The target was sulfur reduction protein DsrE.

Target sequence: MNRHLLIETQGPWAGRECASFVRDATTLAGGGHRTRLLLLQEGVLGAVPGVLPELEGYLAADGELLVDRYSVAQRGLKKEQLVPEARLVDMDEIAGSVLDPVVKVVWH

Starting minibinder sequence: NSEEELTYEEVEEEIKEILKYALKGPKAEEEAVERLKELKKRGSGWLEVIKDFVNDNAEKDGLDKEEAKKVAKRLLVKVMKEN

Computed backbone of the complex, before any changes:
């Protein structure tokens, strides 16, 4: 079982690249890999319901959704405006995992 | 014209320089954040190079592994908070 941390920094208007990245995350989650999708910077907009349709498949595959609290606040969003599955996190909590050699990180 | 993209080797060398420079102190660390943000725009693989350096290669360059990790974490947090 591999541990994956996929980091999306681009907004949903990035087109097929963003959607394709989330579909890859869905494949990993559905394959039994421990998968976390972190939305960061402009990527947090994808956690708004309806903005990134591919996220529905990711969540249905039991993918874990992490959303950067700082990026959300910076854009004037509130937790209530995000999909209920979104867990707000602080980057100080995540940086150790990013550097951990057993975690496969993909920064999009 | 491909002058905006860096080769893997160019990214690797810049990461080493960024981390070595950031270890010099807080003012150097601030400049290192800006260099890392610029590198991120132009180079793929930048994160894996940081991971390899702090986990496997810092000691080969004579650096304290734990200090290199601490600096790298601080740089990453600042990059994550920036657009």
């Amino acid at each position: 079982m591999n541990r994956h941390l996929l980091i999306e920094t681009q907004g949903p208007w990035a087109g097929r690249e963003c959607a394709s990245f989330v579909r890859d995350a869905t494949t990993l989650a559905g394959g039994g890999h421990r998968t976390r999708l972190l939305l960061l910077q402009e990527g947090v907009l994808g956690a708004v319901p309806g903005v990134l349709p591919e996220l529905e498949g990711y969540l249905a595959a039991d993918g874990e959704l992490l959303v950067d609290r700082y990026s959300v606040a910076q854009r004037g969003l509130k937790k209530e405006q995000l999909v209920p599955e979104a867990r707000l996190v602080d980057m100080d909590e995540i940086a150790g995992s990013v550097l951990d050699p057993v975690v496969k990180v993909v920064w999009h | 014209n491909s002058e905006e993209e860096l080769t893997y080797e160019e990214v690797e060398e810049e990461i080493k320089e960024i981390l070595k420079y950031a270890l010099k102190g807080p003012k150097a660390e601030e400049e290192a954040v800006e260099r890392l943000k610029e590198l991120k725009k132009r180079g793929s693989g930048w994160l894996e190079v940081i991971k390899d350096f702090v986990n496997d290669n810092a000691e080969k360059d004579g650096l304290d592994k734990e200090e290199a990790k601490k600096v790298a974490k601080r740089l990453l947090v600042k990059v994550m908070k920036e657009n």

All structures and binding outcomes described here were predicted by computation rather than measured.

The first design carried L47P, in helix 3 of the binder, where Leu47 had rested against the target's Val98, Val105 and Trp107. In the prediction, the mutation appeared to boost binding greatly. Pro47 kept the contacts with Val105 and Trp107, and binder Glu48 gained a hydrogen bond to the backbone of target Val105. Binder Lys51 traded target Val98 for Asp100 and Pro101. Proline is often tolerated near the start of a helix, and it may have seated this one better against the target's strand. L47P was carried forward.

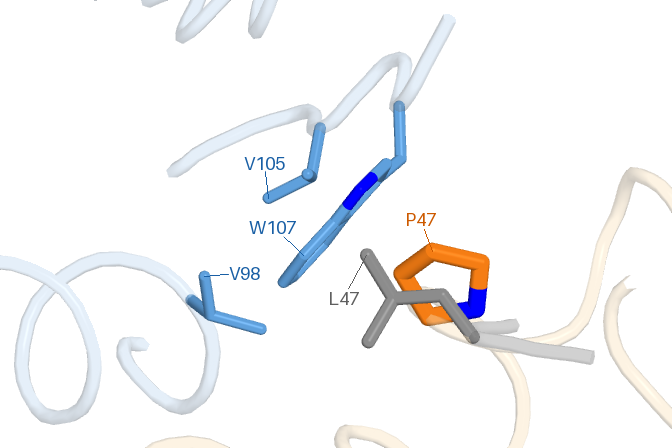
L47P with target Val98, Val105 and Trp107, showing the old side chain in gray, the new one in orange and target residues in blue. Here and below, any dashes link polar atoms that lie close in one sampled model; the text follows the consensus of the predictions, so the two can differ.

The next design combined A32G, K51G and K81Q. Binder Ala32 had no steady contact, Lys81 touched target Tyr70 and Met91, and Lys51 lay along target Leu99, Asp100 and Pro101 while hydrogen bonding to the Val103 backbone. Predicted binding fell far below that of the best design so far. Gly51 only grazed Leu99, Gln81 kept just Tyr70, and binder Glu48 lost its hydrogen bond. Removing the long Lys51 side chain was a plausible cause, though its effect was not isolated.

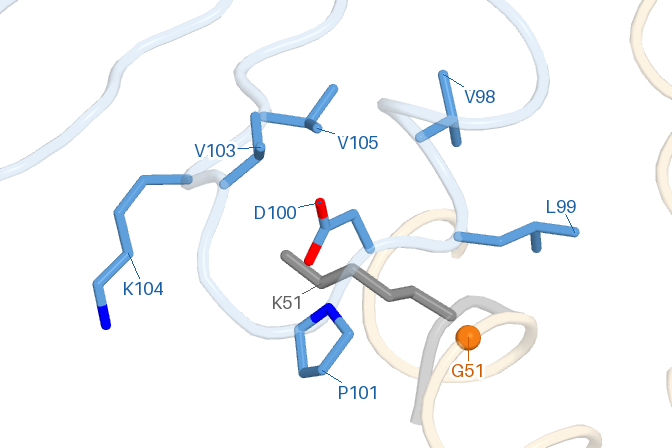
K51G beside the target stretch from Val98 to Val105.

K51G and K81Q were then joined by V77A, in helix 4, where binder Val77 had touched target Met91. The model indicated a much weaker interface. It could not place the binder reliably, so no new contacts could be read. Trimming side chains on both contacting helices may have removed too much support.

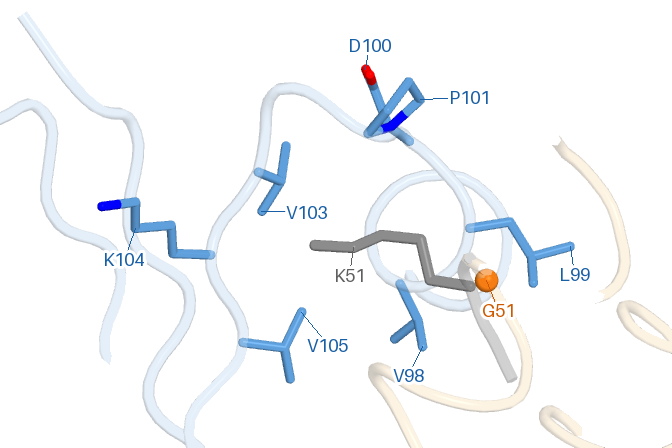
K51G with nearby target residues, including Leu99, Asp100, Pro101 and Val103.

Another design introduced G45N, E48Q and N83Q. Binder Gly45 had no steady contact, Glu48 bonded to the backbone of target Val105, and Asn83 only brushed target Gln41, Glu42 and Arg75. The predicted consequence was stronger binding. Asn45 hydrogen bonded to the backbone of target Val105 and Trp107, while Gln48 kept its bond and also packed against Val105. Gln83, longer by one methylene, reached target Gln41, Tyr70 and Ser71 and hydrogen bonded to Ser71 and Arg75. Amides both donate and accept hydrogen bonds, which probably suited these polar sites. No single mutation could be credited, and all three were carried forward.

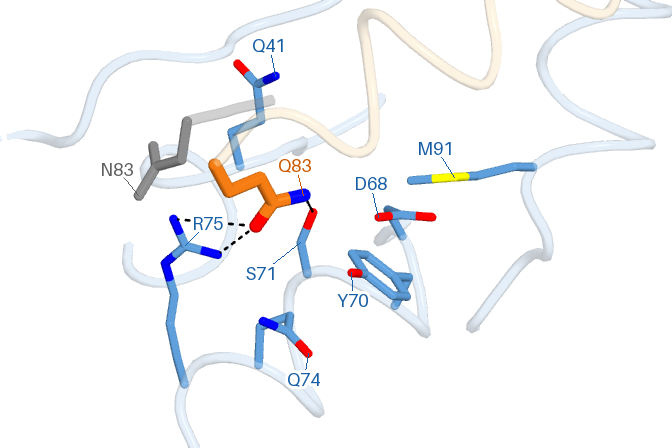
N83Q with target Gln41, Tyr70, Ser71, Arg75 and their neighbors.

G43A was next combined with K51G and K81Q. Binder Gly43 had no stable partner, Lys51 engaged target Val98, Leu99, Asp100 and Val103, and Lys81 met target Tyr70 and Met91. Computed affinity seemed far lower than that of the best design so far. Gln81 kept both partners, but Gly51 scarcely reached Leu99, and binder Asn45 lost its hydrogen bonds. Suspicion again fell on the missing Lys51 side chain.

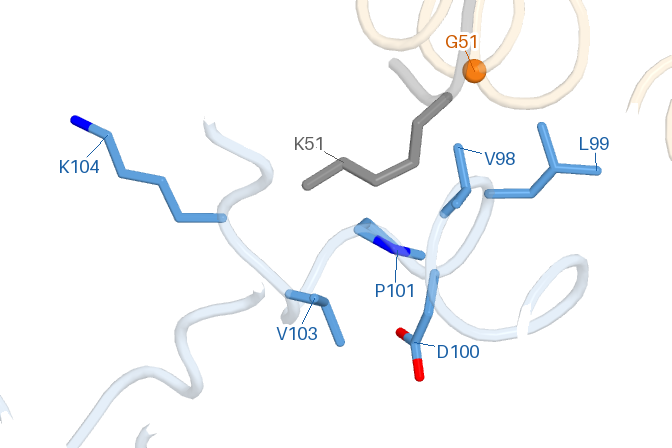
K51G beside target Val98 to Pro101, Val103 and Lys104.

T7N changed a binder loop threonine that had no steady contact with the target. Swapping it in was predicted to leave a weaker binder. Asn7 made no contact either, yet binder Gln48 lost its packing against target Val105, and binder Gln83 lost target Tyr70 and its bond to Ser71. The contacts did not explain how the effect traveled that far.

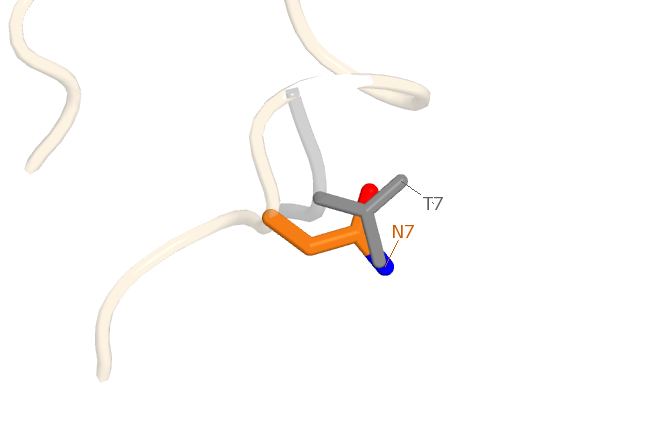
T7N, with no target residue close enough to draw.

L76I, K81F and Q83Y came together. Binder Leu76 had nestled among target Ala95, Val98, Leu99 and Trp107, Lys81 against target Tyr70 and Met91, and Gln83 in the target's polar patch around Ser71. According to the prediction, the combination appeared to compromise binding severely. Ile76 lost Trp107, Phe81 left Tyr70 for target Leu40 and Asp68, and Tyr83 bonded only to target Gln74. The backbone of binder Val79 also released target Gln41. Two new rings and a β-branched side chain may have disturbed the fit of helix 4.

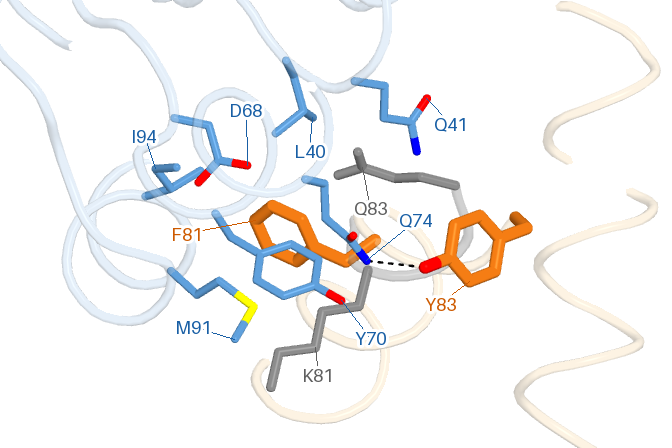
Q83Y and K81F with target residues including Leu40, Asp68, Tyr70, Gln74 and Met91.

E5M replaced a binder loop glutamate that lacked any lasting target contact. Predicted binding was about unchanged. Met5 also stayed clear of the target, which probably explained why the lost charge mattered little. The mutation was not kept.

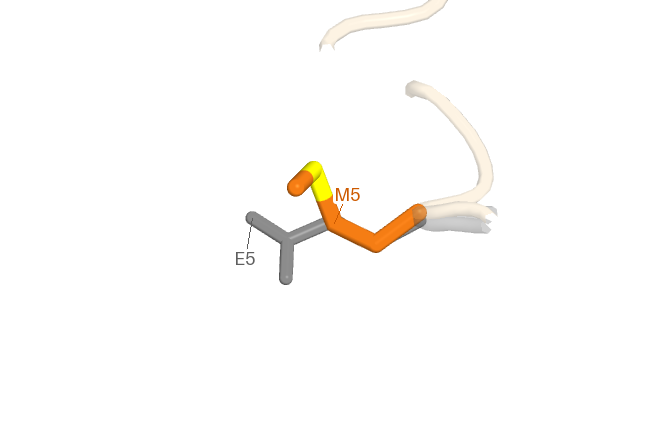
E5M, with no target residue within drawing range.

The following design carried N45L, V77G and Q83I. Binder Asn45 had bonded to the target's strand backbone, Val77 had touched target Met91, and Gln83 had bonded to target Ser71 and Arg75. The model reported a greatly weakened interface and found no dependable binding arrangement. Leucine and isoleucine side chains cannot form hydrogen bonds, and glycine tends to destabilize helices, so any of the three could have contributed.

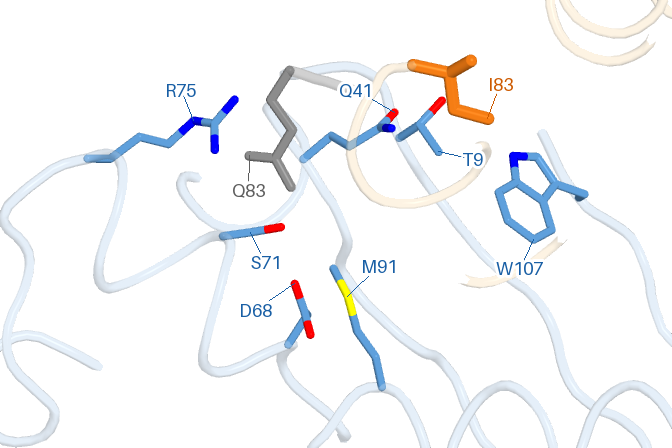
Q83I, laid onto the earlier design's pose, with target residues including Gln41, Ser71 and Arg75.

Q83L alone replaced the binder glutamine that contacted target Gln41, Tyr70, Ser71 and Arg75. The computed consequence was weaker binding. Leu83 settled against target Thr9 and Trp107 instead, and binder Val79 lost its backbone bond to Gln41. The new packing apparently did not repay the lost polar interactions.

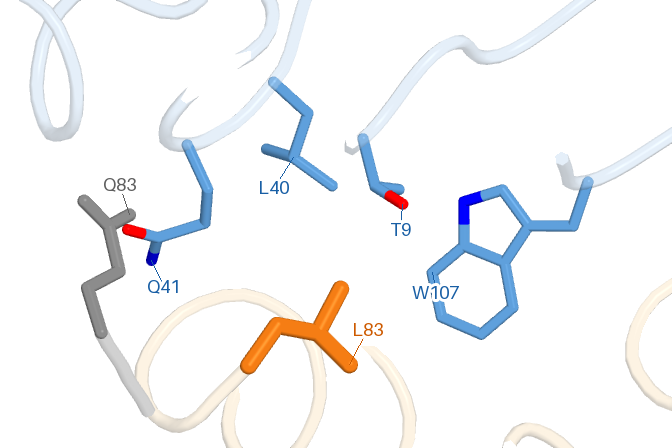
Q83L, with the old binder laid onto the new pose, near target Thr9, Leu40, Gln41 and Trp107.

A28G, K41R and K81Q were tried together. Of the original binder residues, only Lys81 steadily touched the target, at Tyr70 and Met91. Predicted affinity seemed about the same as that of the best design so far. Gln81 retained Met91, while Gly28 and Arg41 made no steady contact. This suggested that K81Q had contributed little to the earlier losses, pointing further toward K51G. None of these mutations was kept.

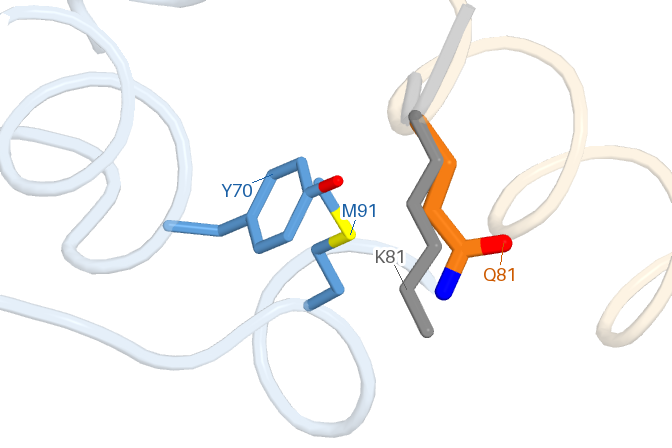
K81Q with target Tyr70 and Met91.

Q83Y was then made by itself, replacing the binder amide that bonded to target Ser71 and Arg75. The swap was expected to leave a weaker binder. Tyr83 packed against target Gln74 and hydrogen bonded to it, but gave up all of the glutamine's partners. Hydrogen bonding ability alone seemed insufficient here, and size and flexibility probably mattered too.

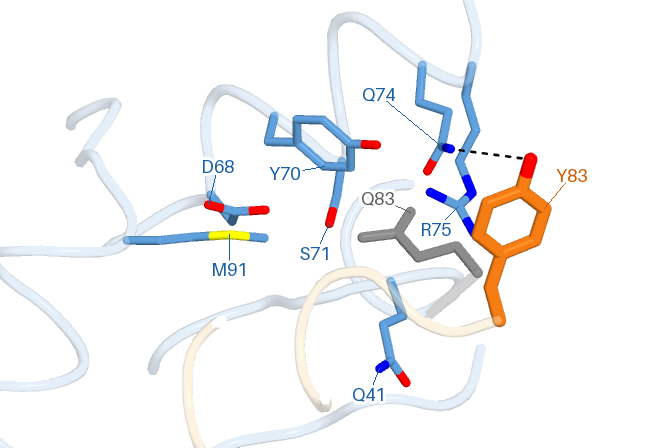
Q83Y with target Gln41, Ser71, Gln74, Arg75 and their neighbors.

Another design combined N45S, V54G and K81R. Binder Asn45 had bonded to target Val105 and Trp107, Val54 had skimmed target Leu99, and Lys81 had touched target Tyr70 and Met91. In the prediction, binding appeared badly compromised. Arg81 kept both partners, but Ser45 and Gly54 had none, and binder Gln48 lost its hydrogen bond. Serine may have been too short to reach the strand, or glycine may have loosened helix 3.

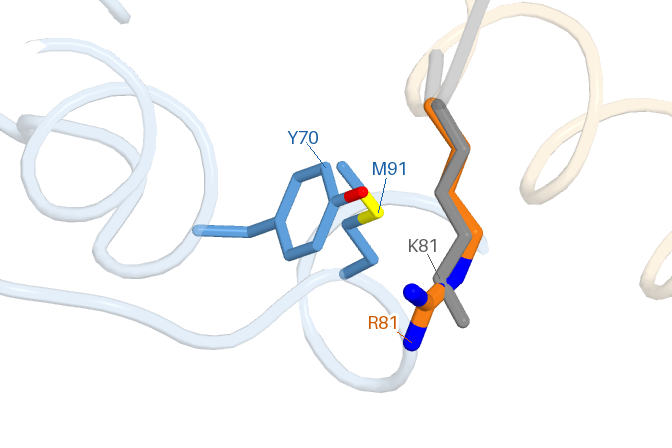
K81R with target Tyr70 and Met91.

Q48L changed the binder glutamine that both packed against target Val105 and bonded to its backbone. Modelled binding was sharply reduced. Leu48 found no steady contact, and binder Asn45 also lost its bonds to the strand. Since glutamate and glutamine had both engaged the backbone here, the position seemed to need a polar side chain.

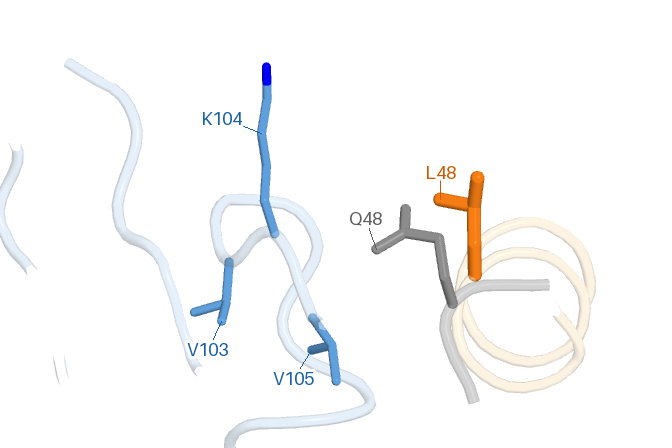
Q48L with target Val103, Lys104 and Val105.

V79L altered a helix 4 residue whose backbone bonded to target Gln41. The model left the interface about as strong as before. Leu79 kept that bond, which needs no particular side chain, and reached target Trp107. Binder Lys40, however, lost target Trp107 and His108, and binder Asn45 lost its bond to target Val105. Gains and losses may have canceled, and the mutation was not kept.

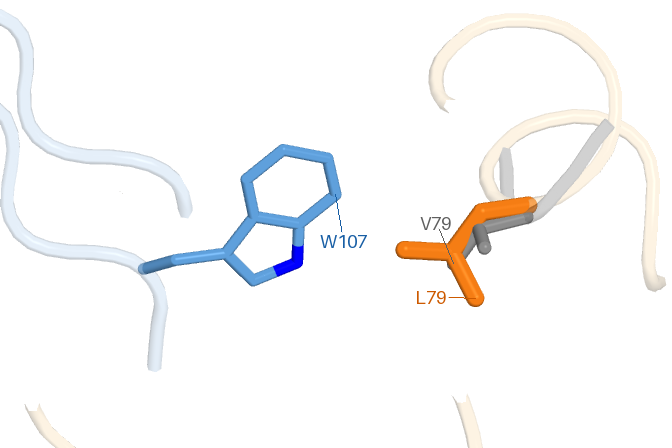
V79L with target Trp107.

K40M replaced the binder's helix 2 lysine that lay against target Trp107 and His108. The predicted consequence was roughly preserved binding. Met40 kept only Trp107, and binder Asn45 lost its strand bonds, while binder Trp46, Ile50 and Lys51 gained interactions with target Trp107, Leu99 and Asp100, respectively. The Asn45 bonds therefore seemed dispensable when other contacts compensated. K40M was not kept.

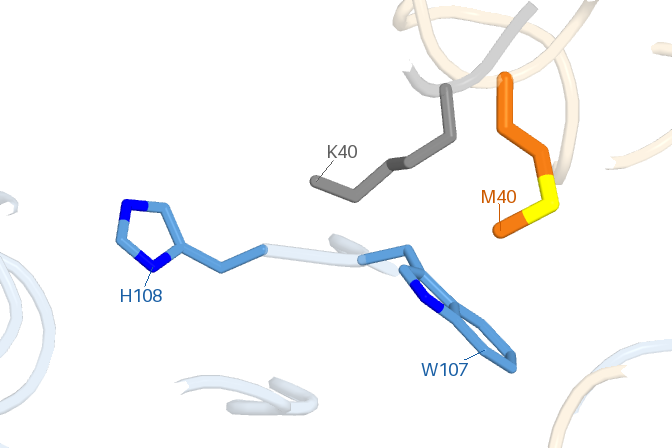
K40M with target Trp107 and His108.

The best design overall carried G45N, L47P, E48Q and N83Q. It had a confidently modelled interface and was predicted to bind far better than the starting design.

Final sequence: NSEEELTYEEVEEEIKEILKYALKGPKAEEEAVERLKELKKRGSNWPQVIKDFVNDNAEKDGLDKEEAKKVAKRLLVKVMKEQ

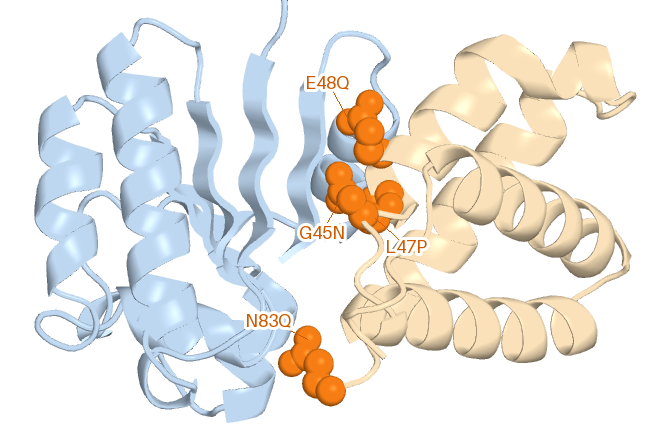
The final complex, with the target in pale blue, the binder in pale orange and the mutated side chains as orange spheres.

The predictions favored a binder that combined hydrophobic packing with well-placed polar side chains. Binder Leu76, Val77 and Met80 covered the target's nonpolar surface around Met91, Leu99 and Trp107, though none was mutated alone. Beside the target strand from Val103 to Trp107, the favored binder had proline at 47, a hydrogen bonding glutamine at 48 and a long lysine at 51, with Asn45 offering less certain help. At the binder's C-terminus, the backbone bonded to target Gln41, and a flexible glutamine at 83 suited target Ser71 and Arg75.

The predictions argued against leucine at binder position 48 and leucine or tyrosine at 83. They also disfavored glycine at helical positions 51, 54 and 77, although these were seen only alongside other mutations. Methionine at 40, leucine at 79 and glutamine at 81 were tolerated without predicted gain.